Redesigning a minibinder against an archaeal RNA 2',3'-cyclic phosphodiesterase

The target is the RNA 2',3'-cyclic phosphodiesterase of a Candidatus Bathyarchaeota archaeon.

Target sequence: MVRVFVSLDVENDDVSRRASEIQRRMVETKADLKLVDAKILHITLFFIGEIHESMVSRVCETLSRVEGQPVEIEIRGLGAFPTVSQPRVVFAKVGKGAAEVVERAKRVSEALFSIGFKASEEFSPHITLARVRSRLNIDKLVLFIKDNGDILIGETLTSRLRLKKSTLTPKGPVYETLWEKID

Starting binder sequence: MSNKEELEKFKKNFPKDFKIFLEIVEDVIKEFKGYKIKSEEEQKEVKEEMADGVFEEYINSNLDVDKGFEALSKLRINFEISDKNEISAVID

A model of the two together, with the target as the first chain:
Amino acid sequence: MVRVFVSLDVENDDVSRRASEIQRRMVETKADLKLVDAKILHITLFFIGEIHESMVSRVCETLSRVEGQPVEIEIRGLGAFPTVSQPRVVFAKVGKGAAEVVERAKRVSEALFSIGFKASEEFSPHITLARVRSRLNIDKLVLFIKDNGDILIGETLTSRLRLKKSTLTPKGPVYETLWEKID
Amino acid sequence: MSNKEELEKFKKNFPKDFKIFLEIVEDVIKEFKGYKIKSEEEQKEVKEEMADGVFEEYINSNLDVDKGFEALSKLRINFEISDKNEISAVID
């Protein structure tokens, strides 16, 4: 069994550097955070979950038929799930280009539905930056997120649709690209 | 409200999400099946990563993140790891 998801990766050194800078400032709030490595930031388009290894090639073949074009995306602003006032996951938002990302996620979902994978009805593009592990200094973190609700992190071209394997380790998730398609 | 009462409220109000939540918990436990924990510090890290994994998979499953995740986020999900390295989720 392998745990897999479909992603658009943020492969831009300037974006990674700026995201890392924001993460450093986030840590200065003294909130109890687990950071996502800024070099592996991504937008999850579809989380498939656990599949048998024999299904990987069928998933890849199905995804190869998903059409798309490169999309310039603007990464701007911070948000949080479930709410900014009660942050459990802190993320960067997608500004310009979000509609195109949503359309790509819809096409991925339709393709995977044809081979038996279902997703919920809603997709909202986000790029996870940190997980919040306790309420320590949460008020400081909330202020930080609100103060940076419109901060420009960068712009990048998204041109590669990827199937990635996720492995949980004591040090966090480790990702491996199993397949990709250039738009 | 107790952790058990929050779980029953989640199950009642989000029954489809609850079923998927249980599947996610099982999947996360499978990821650490057979992993040899070497220290008390590593055991704590594994438990924290399992809890983080449940919430991340829930968010990425395209479920109702606004309402369902708000309810789920009130739960404390504890993992117990036996001497035989068997892992279970505990909500008390």
């Amino acid at each position: 069994m392998v745990r897999v998801f479909v992603s658009l990766d943020v492969e831009n050194d300037d974006v990674s550097r700026r995201a890392s800078e924001i993460q450093r400032r986030m840590v200065e709030t003294k909130a109890d955070l687990k950071l996502v490595d800024a070099k592996i930031l991504h937008i999850t388009l579809f989380f498939i979950g656990e599949i048998h290894e024999s299904m990987v090639s069928r998933v890849c073949e199905t995804l190869s038929r998903v059409e798309g074009q490169p999309v310039e995306i603007e990464i701007r602003g911070l948000g949080a799930f479930p709410t900014v006032s009660q942050p459990r996951v802190v993320f960067a938002k997608v500004g310009k280009g979000a509609a195109e990302v949503v359309e790509r996620a819809k096409r991925v979902s339709e393709a995977l539905f044809s081979i038996g994978f279902k997703a919920s009805e809603e997709f909202s593009p986000h790029i996870t930056l940190a997980r919040v592990r306790s309420r320590l200094n949460i008020d400081k973190l909330v202020l930080f997120i609100k103060d940076n609700g419109d901060i420009l992190i960068g712009e990048t071209l998204t041109s590669r649709l990827r199937l990635k394997k996720s492995t949980l380790t004591p040090k966090g998730p480790v990702y491996e690209t199993l397949w990709e398609k250039i738009d | 409200m107790s952790n058990k009462e929050e779980l029953e409220k989640f199950k009642k109000n989000f029954p489809k999400d609850f079923k998927i939540f249980l599947e996610i918990v099982e999947d996360v436990i499978k990821e650490f099946k057979g992993y040899k924990i070497k220290s008390e510090e590593e055991q704590k890290e594994v438990k924290e990563e399992m809890a983080d994994g449940v919430f991340e998979e829930y968010i990425n499953s395209n479920l109702d993140v606004d309402k369902g995740f708000e309810a789920l986020s009130k739960l404390r999900i504890n993992f117990e790891i036996s001497d035989k390295n068997e892992i279970s989720a505990v909500i008390d």

All structures and binding outcomes described here are computed predictions, not measurements.

The first trial changes alanine 51 to valine in the binder's third helix. The modelled interface improves, and the edit is carried forward. Ala51 has no lasting contact with the target, whereas Val51 just reaches the target's Arg88. Elsewhere, binder Ser73 loses contact with target Pro82. The larger side chain may fill a little space at the edge of the interface, although so light a touch is a weak explanation.

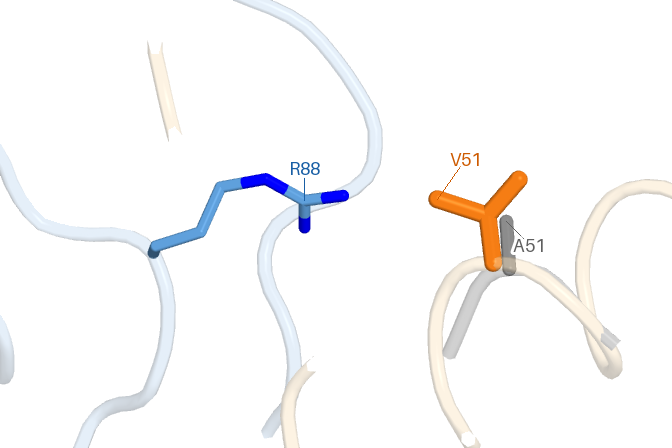
Alanine 51 to valine beside target Arg88, with the old side chain in gray, the new one in orange and the target in blue. Dashes in these pictures mark polar contacts in a single prediction; only those that persist from model to model count as bonds in the text.

The second trial makes two edits in the second helix, aspartate 27 to asparagine and lysine 30 to histidine. Against the best design so far, the modelled interface deteriorates, so both are dropped. Asp27 rests against the target's Glu50 despite their shared negative charge. Asn27 removes the repulsion but also most of the contact. Lys30 grazes Glu50, and His30 grazes both it and target Met1. The lost packing may outweigh the relief of charge, but the two edits cannot be judged separately.

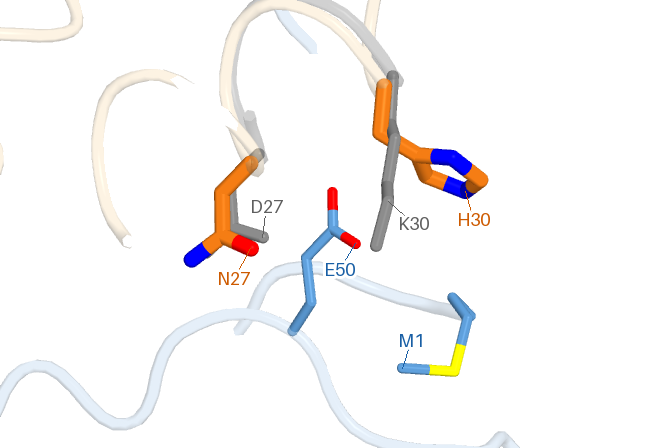
Aspartate 27 to asparagine and lysine 30 to histidine, with target Met1 and Glu50.

In the third trial, the edit is glutamate 49 to tyrosine in the third helix. The modelled interface deteriorates sharply, and glutamate stays. Glu49 forms salt bridges with the target's Lys34 and Arg133 and lies against its Pro170 and Gly172. With tyrosine, the binder cannot be placed reliably on the target. A bulky neutral ring cannot replace those charge pairs, and it may also crowd the Pro170 loop.

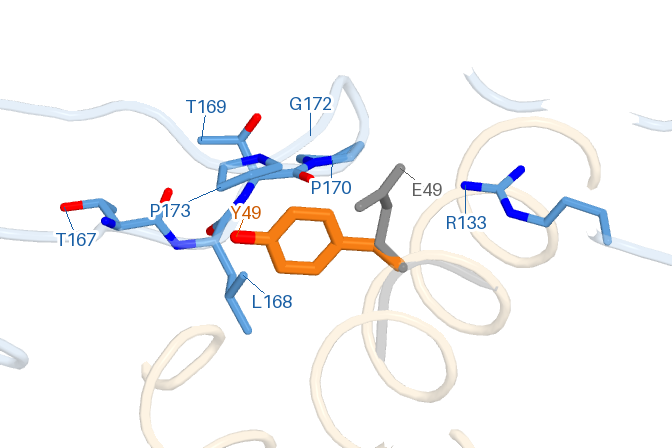
Glutamate 49 to tyrosine, laid onto the earlier design's pose near target Arg133, Pro170 and Gly172.

The fourth trial changes phenylalanine 69 to histidine in the fourth helix, and the modelled interface deteriorates greatly. The edit is discarded. Phe69 sits against the target's Phe81, Pro82 and Arg88, of which His69 keeps only Pro82. Binder Val65 also loses Phe81, and binder Asp64 comes near the like-charged target Glu121, although binder Ser73 regains Pro82. A smaller, polar ring seems a poor match for this largely nonpolar patch.

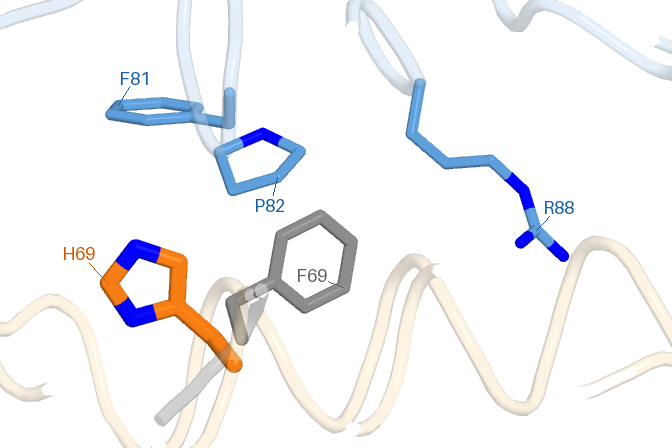
Phenylalanine 69 to histidine, with target Phe81, Pro82 and Arg88.

The fifth trial combines phenylalanine 55 to tyrosine with asparagine 60 to aspartate, both in the third helix. Together they improve the modelled interface, and both join Val51 in the best design so far. Tyr55 lies against target Arg88, as Phe55 does. Asp60 keeps the asparagine's contacts with target Thr44 and Phe47, adding a hydrogen bond to Thr44 and a backbone-to-backbone one with Phe47. Farther away, binder Ile20 meets target Lys118, and binder Glu23 forms a salt bridge with it. Binder Asp27 exchanges its charge repulsion with target Glu50 for a hydrogen bond to that residue's backbone. A carboxylate is a strong hydrogen bond acceptor, which makes Asp60 a plausible contributor, but neither edit can take sole credit.

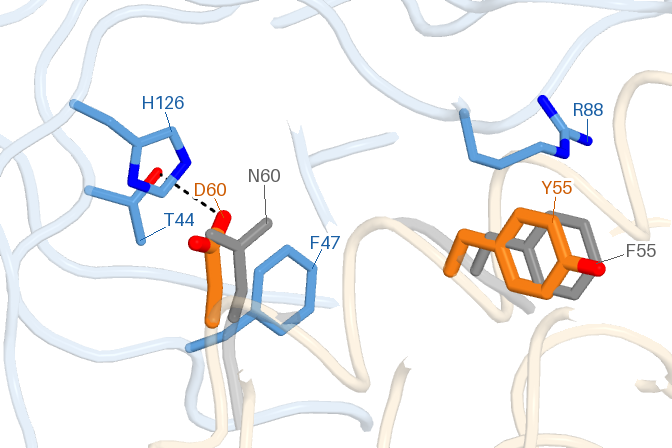
Asparagine 60 to aspartate and phenylalanine 55 to tyrosine, with target Thr44, Phe47, Arg88 and His126.

The sixth trial changes tyrosine 35 to leucine in the loop after the second helix. The modelled interface deteriorates, so tyrosine is retained. Both side chains contact target Pro170, but the binder loses its contacts with target Lys118 and the bond from its Asp27 to target Glu50. Aromatic rings often stack well on proline, which may favor tyrosine, though the local contacts do not settle the matter.

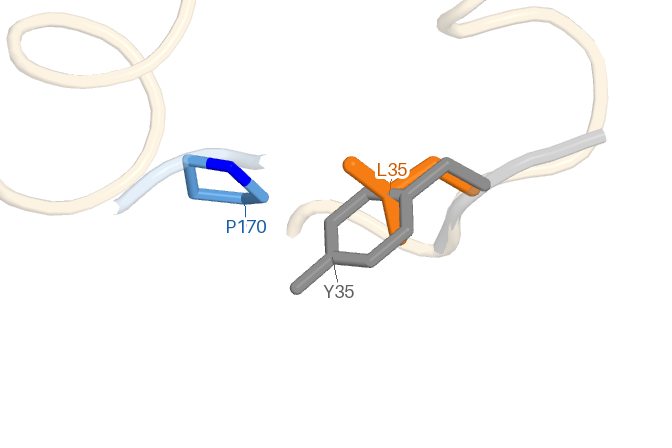
Tyrosine 35 to leucine beside target Pro170.

The seventh trial pairs aspartate 52 to glutamine, in the third helix, with leucine 63 to histidine, in the following loop. A large deterioration of the modelled interface follows, and neither edit is kept. Asp52 forms salt bridges with target Arg88 and Arg133 and lies against Arg131, while Leu63 only brushes target Glu122. The variant has no dependable bound arrangement. Removing a negative charge from among these arginines is the likelier cause, but the histidine may share the blame.

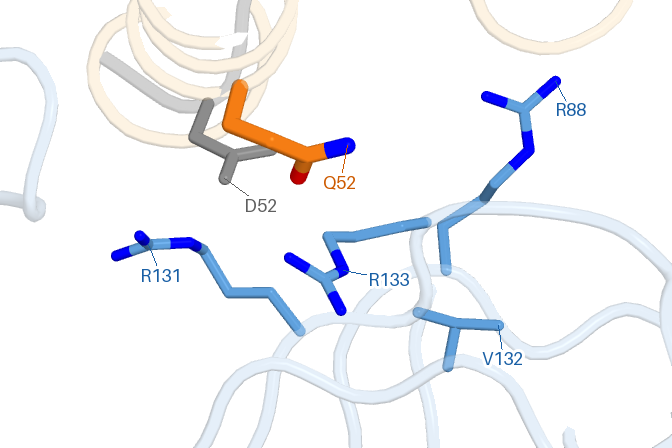
Aspartate 52 to glutamine, with target Arg88, Arg131, Val132 and Arg133.

The eighth trial changes phenylalanine 69 to methionine in the fourth helix. The modelled interface deteriorates, though less than with histidine, and Phe69 remains. Met69 still reaches target Phe81, Pro82 and Arg88, while the distant contacts with target Lys118 and the Glu50 backbone disappear. Taken together, the two substitutions suggest that a nonpolar chain preserves part of the fit and that a flat, nonpolar ring suits it better.

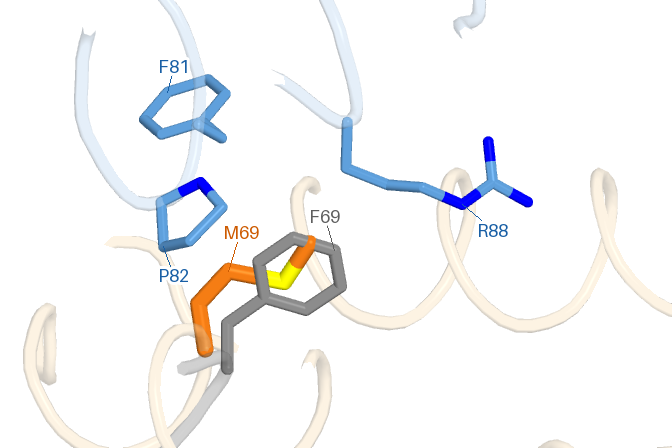
Phenylalanine 69 to methionine, with target Phe81, Pro82 and Arg88.

With glutamate 56 to methionine, the ninth trial's edit in the third helix, the modelled interface deteriorates. The edit is set aside. Glu56 makes a salt bridge with target Arg131 and a hydrogen bond with Tyr175, and Met56 replaces these with packing against target Val89, Thr128 and Arg131. Binder Asn62 gains a hydrogen bond to the backbone of target Glu122, but binder Asp27 and Asp60 lose their bonds to the target's backbone, and Ile20 leaves target Lys118. Nonpolar contact apparently does not repay the loss of matched polar partners.

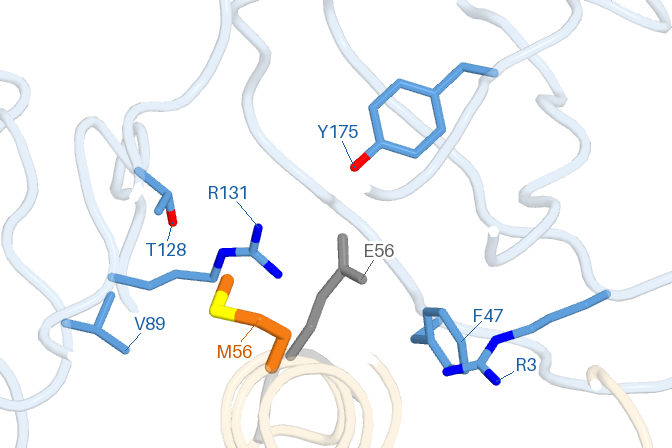
Glutamate 56 to methionine, with target Arg3, Phe47, Val89, Thr128, Arg131 and Tyr175.

The tenth trial changes glutamate 45 to arginine and tyrosine 55 to aspartate, both in the third helix. The modelled interface is essentially unchanged, and the best design so far stands. Arg45 gives up the glutamate's salt bridge with target Arg133 and most of its contact with Pro170, which binder Glu42 also leaves. Asp55 stays against target Arg88 and adds a salt bridge to it. Binder Asp52 gains a bridge to target Lys34, while binder Asp27 loses its bond to target Glu50. Gains and losses may cancel, so neither edit is shown to be neutral alone.

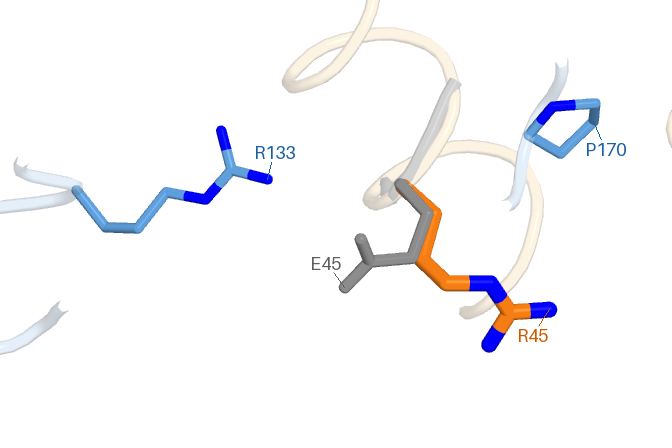
Glutamate 45 to arginine, with target Arg133 and Pro170.

In the eleventh trial, the edit is phenylalanine 32 to threonine in the second helix. The modelled interface deteriorates severely, and phenylalanine is kept. Phe32 covers the target's Leu168, Thr169 and Pro170, where a strand runs into a loop. With threonine, the binder's position on the target becomes uncertain. The short, polar side chain probably cannot span the surface that the ring covers.

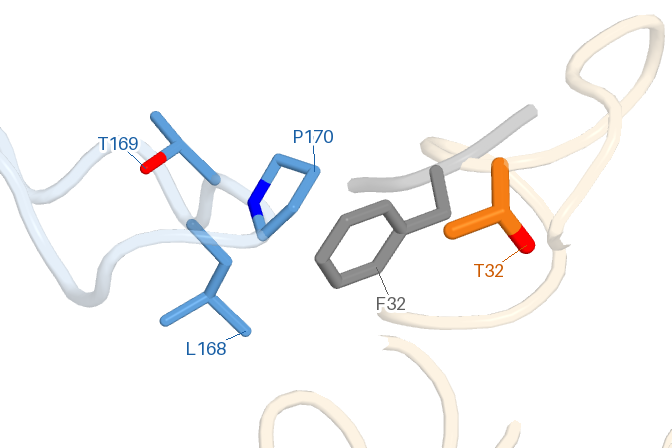
Phenylalanine 32 to threonine, laid onto the earlier design's pose beside target Leu168, Thr169 and Pro170.

The twelfth trial changes aspartate 27 to valine in the second helix. Because the modelled interface deteriorates, the edit goes no further. Asp27 lies against target Glu50 and accepts a hydrogen bond from its backbone. Valine's side chain cannot do this, and it only skims Glu50 and target Arg3. Binder Lys30 gains a salt bridge with Glu50, but binder Glu31 loses its packing against Arg3, and the contacts with target Lys118 vanish. Both asparagine and valine loosen this position's contact with Glu50, suggesting that aspartate's close fit matters despite its charge.

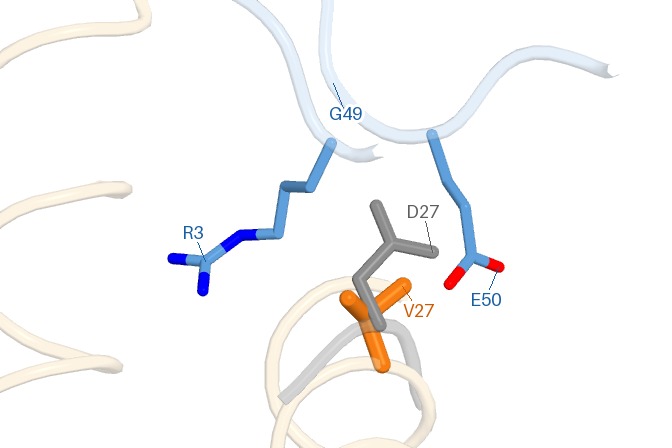
Aspartate 27 to valine, with target Arg3, Gly49 and Glu50.

The thirteenth trial changes aspartate 60 to alanine in the third helix. The modelled interface deteriorates, leaving Asp60 in place. Ala60 still touches target Phe47, but it loses the backbone hydrogen bond there and all contact with Thr44. The links to target Lys118 and the Glu50 backbone go too. This supports a role for a polar side chain that reaches Thr44, although it does not compare aspartate with the original asparagine.

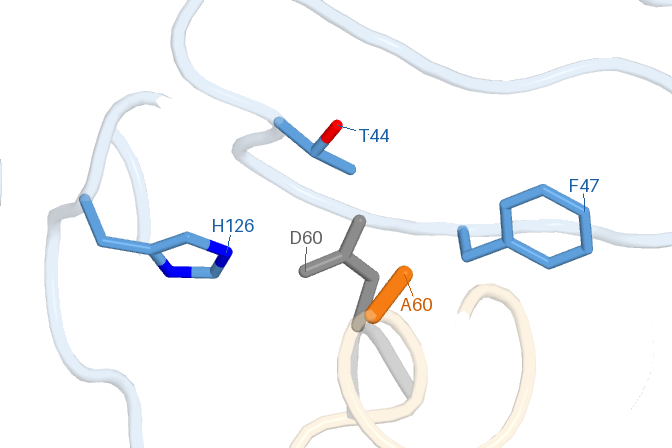
Aspartate 60 to alanine, with target Thr44, Phe47 and His126.

The fourteenth trial changes valine 25 to leucine in the second helix. The modelled interface improves, and Leu25 enters the best design so far. Neither residue makes a persistent contact with the target, and the only change elsewhere is the loss of the salt bridge between binder Glu23 and target Lys118. The contacts do not explain the gain. Leucine generally favors helices more than valine does, so it may steady the binder's own fold.

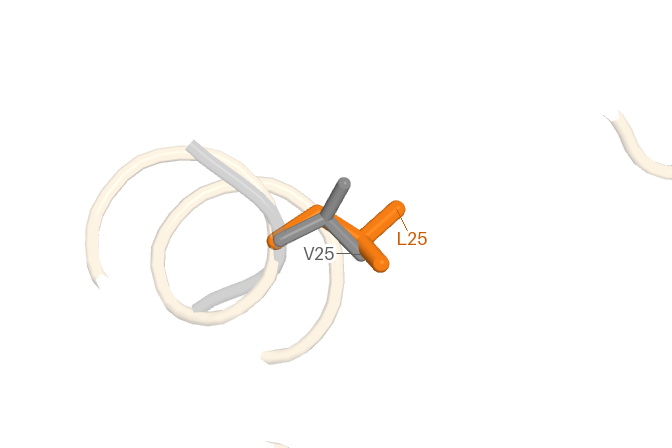
Valine 25 to leucine, with no target residue close enough to be drawn.

In the fifteenth trial, the edit is serine 61 to lysine in the third helix. The modelled interface holds about level, and the edit is not adopted. Ser61 makes only glancing contact with target Phe47, whereas the longer lysine lies against it. Meanwhile, binder Asp27 loses its hydrogen bond to target Glu50, binder Lys30 leaves that residue, and binder Asn62 loses its hydrogen bond to target Ser120. These losses may offset the added packing.

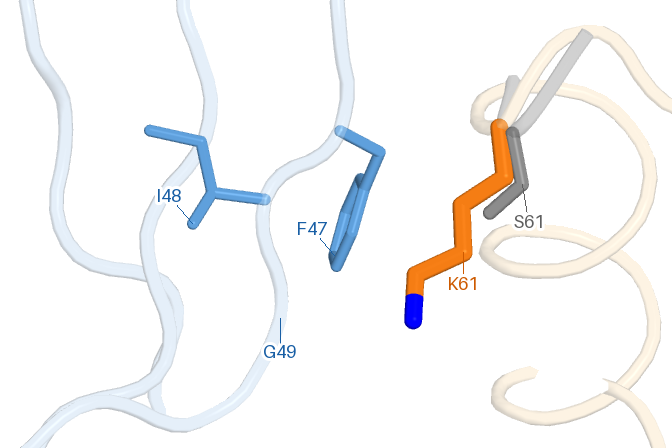
Serine 61 to lysine, with target Phe47, Ile48 and Gly49.

The best design overall comes from the fourteenth trial. It carries valine 25 to leucine, alanine 51 to valine, phenylalanine 55 to tyrosine and asparagine 60 to aspartate. Its modelled interface is greatly improved over the start and is predicted with confidence.

Final binder sequence: MSNKEELEKFKKNFPKDFKIFLEILEDVIKEFKGYKIKSEEEQKEVKEEMVDGVYEEYIDSNLDVDKGFEALSKLRINFEISDKNEISAVID

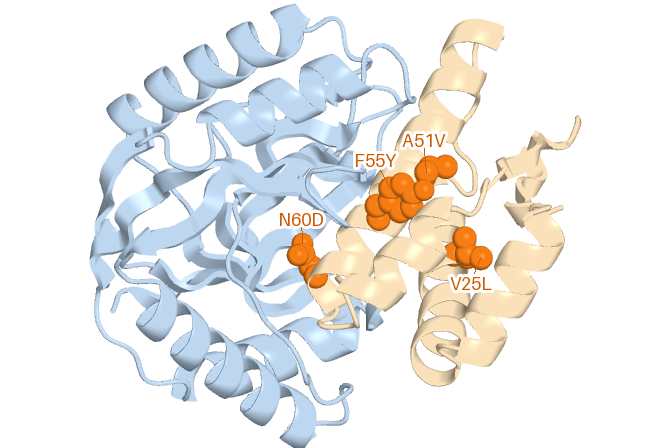
The whole final complex, with the target in pale blue, the binder in pale orange and the side chains that differ from the start as orange spheres.

Against this target, the predictions favor an acidic third helix flanked by aromatic residues. Binder Glu49, Asp52 and Glu56 meet a basic surface formed by the target's Arg3, Lys34, Arg131 and Arg133. Single edits support the glutamates at 49 and 56, while the case for Asp52 rests on a paired edit. On one flank, binder Phe32 and Tyr35 cover the target's stretch from Leu168 to Pro170. On the other, binder Phe69 fits against target Phe81, Pro82 and Arg88.

The predictions also favor short hydrogen bond acceptors at binder positions 27 and 60. In the final design, Asp27 bonds to the backbone of target Glu50, and Asp60 to target Thr44 and His126. Somewhat larger nonpolar side chains help at binder positions 25 and 51, despite little or no target contact. Position 61 tolerates lysine, and positions 45 and 55 tolerate the paired change tried, without benefit. The edits to avoid, on these predictions, are those that replace the flanking aromatic rings with smaller or nonaromatic side chains, or that exchange a well-paired carboxylate for a neutral group, even one that adds packing.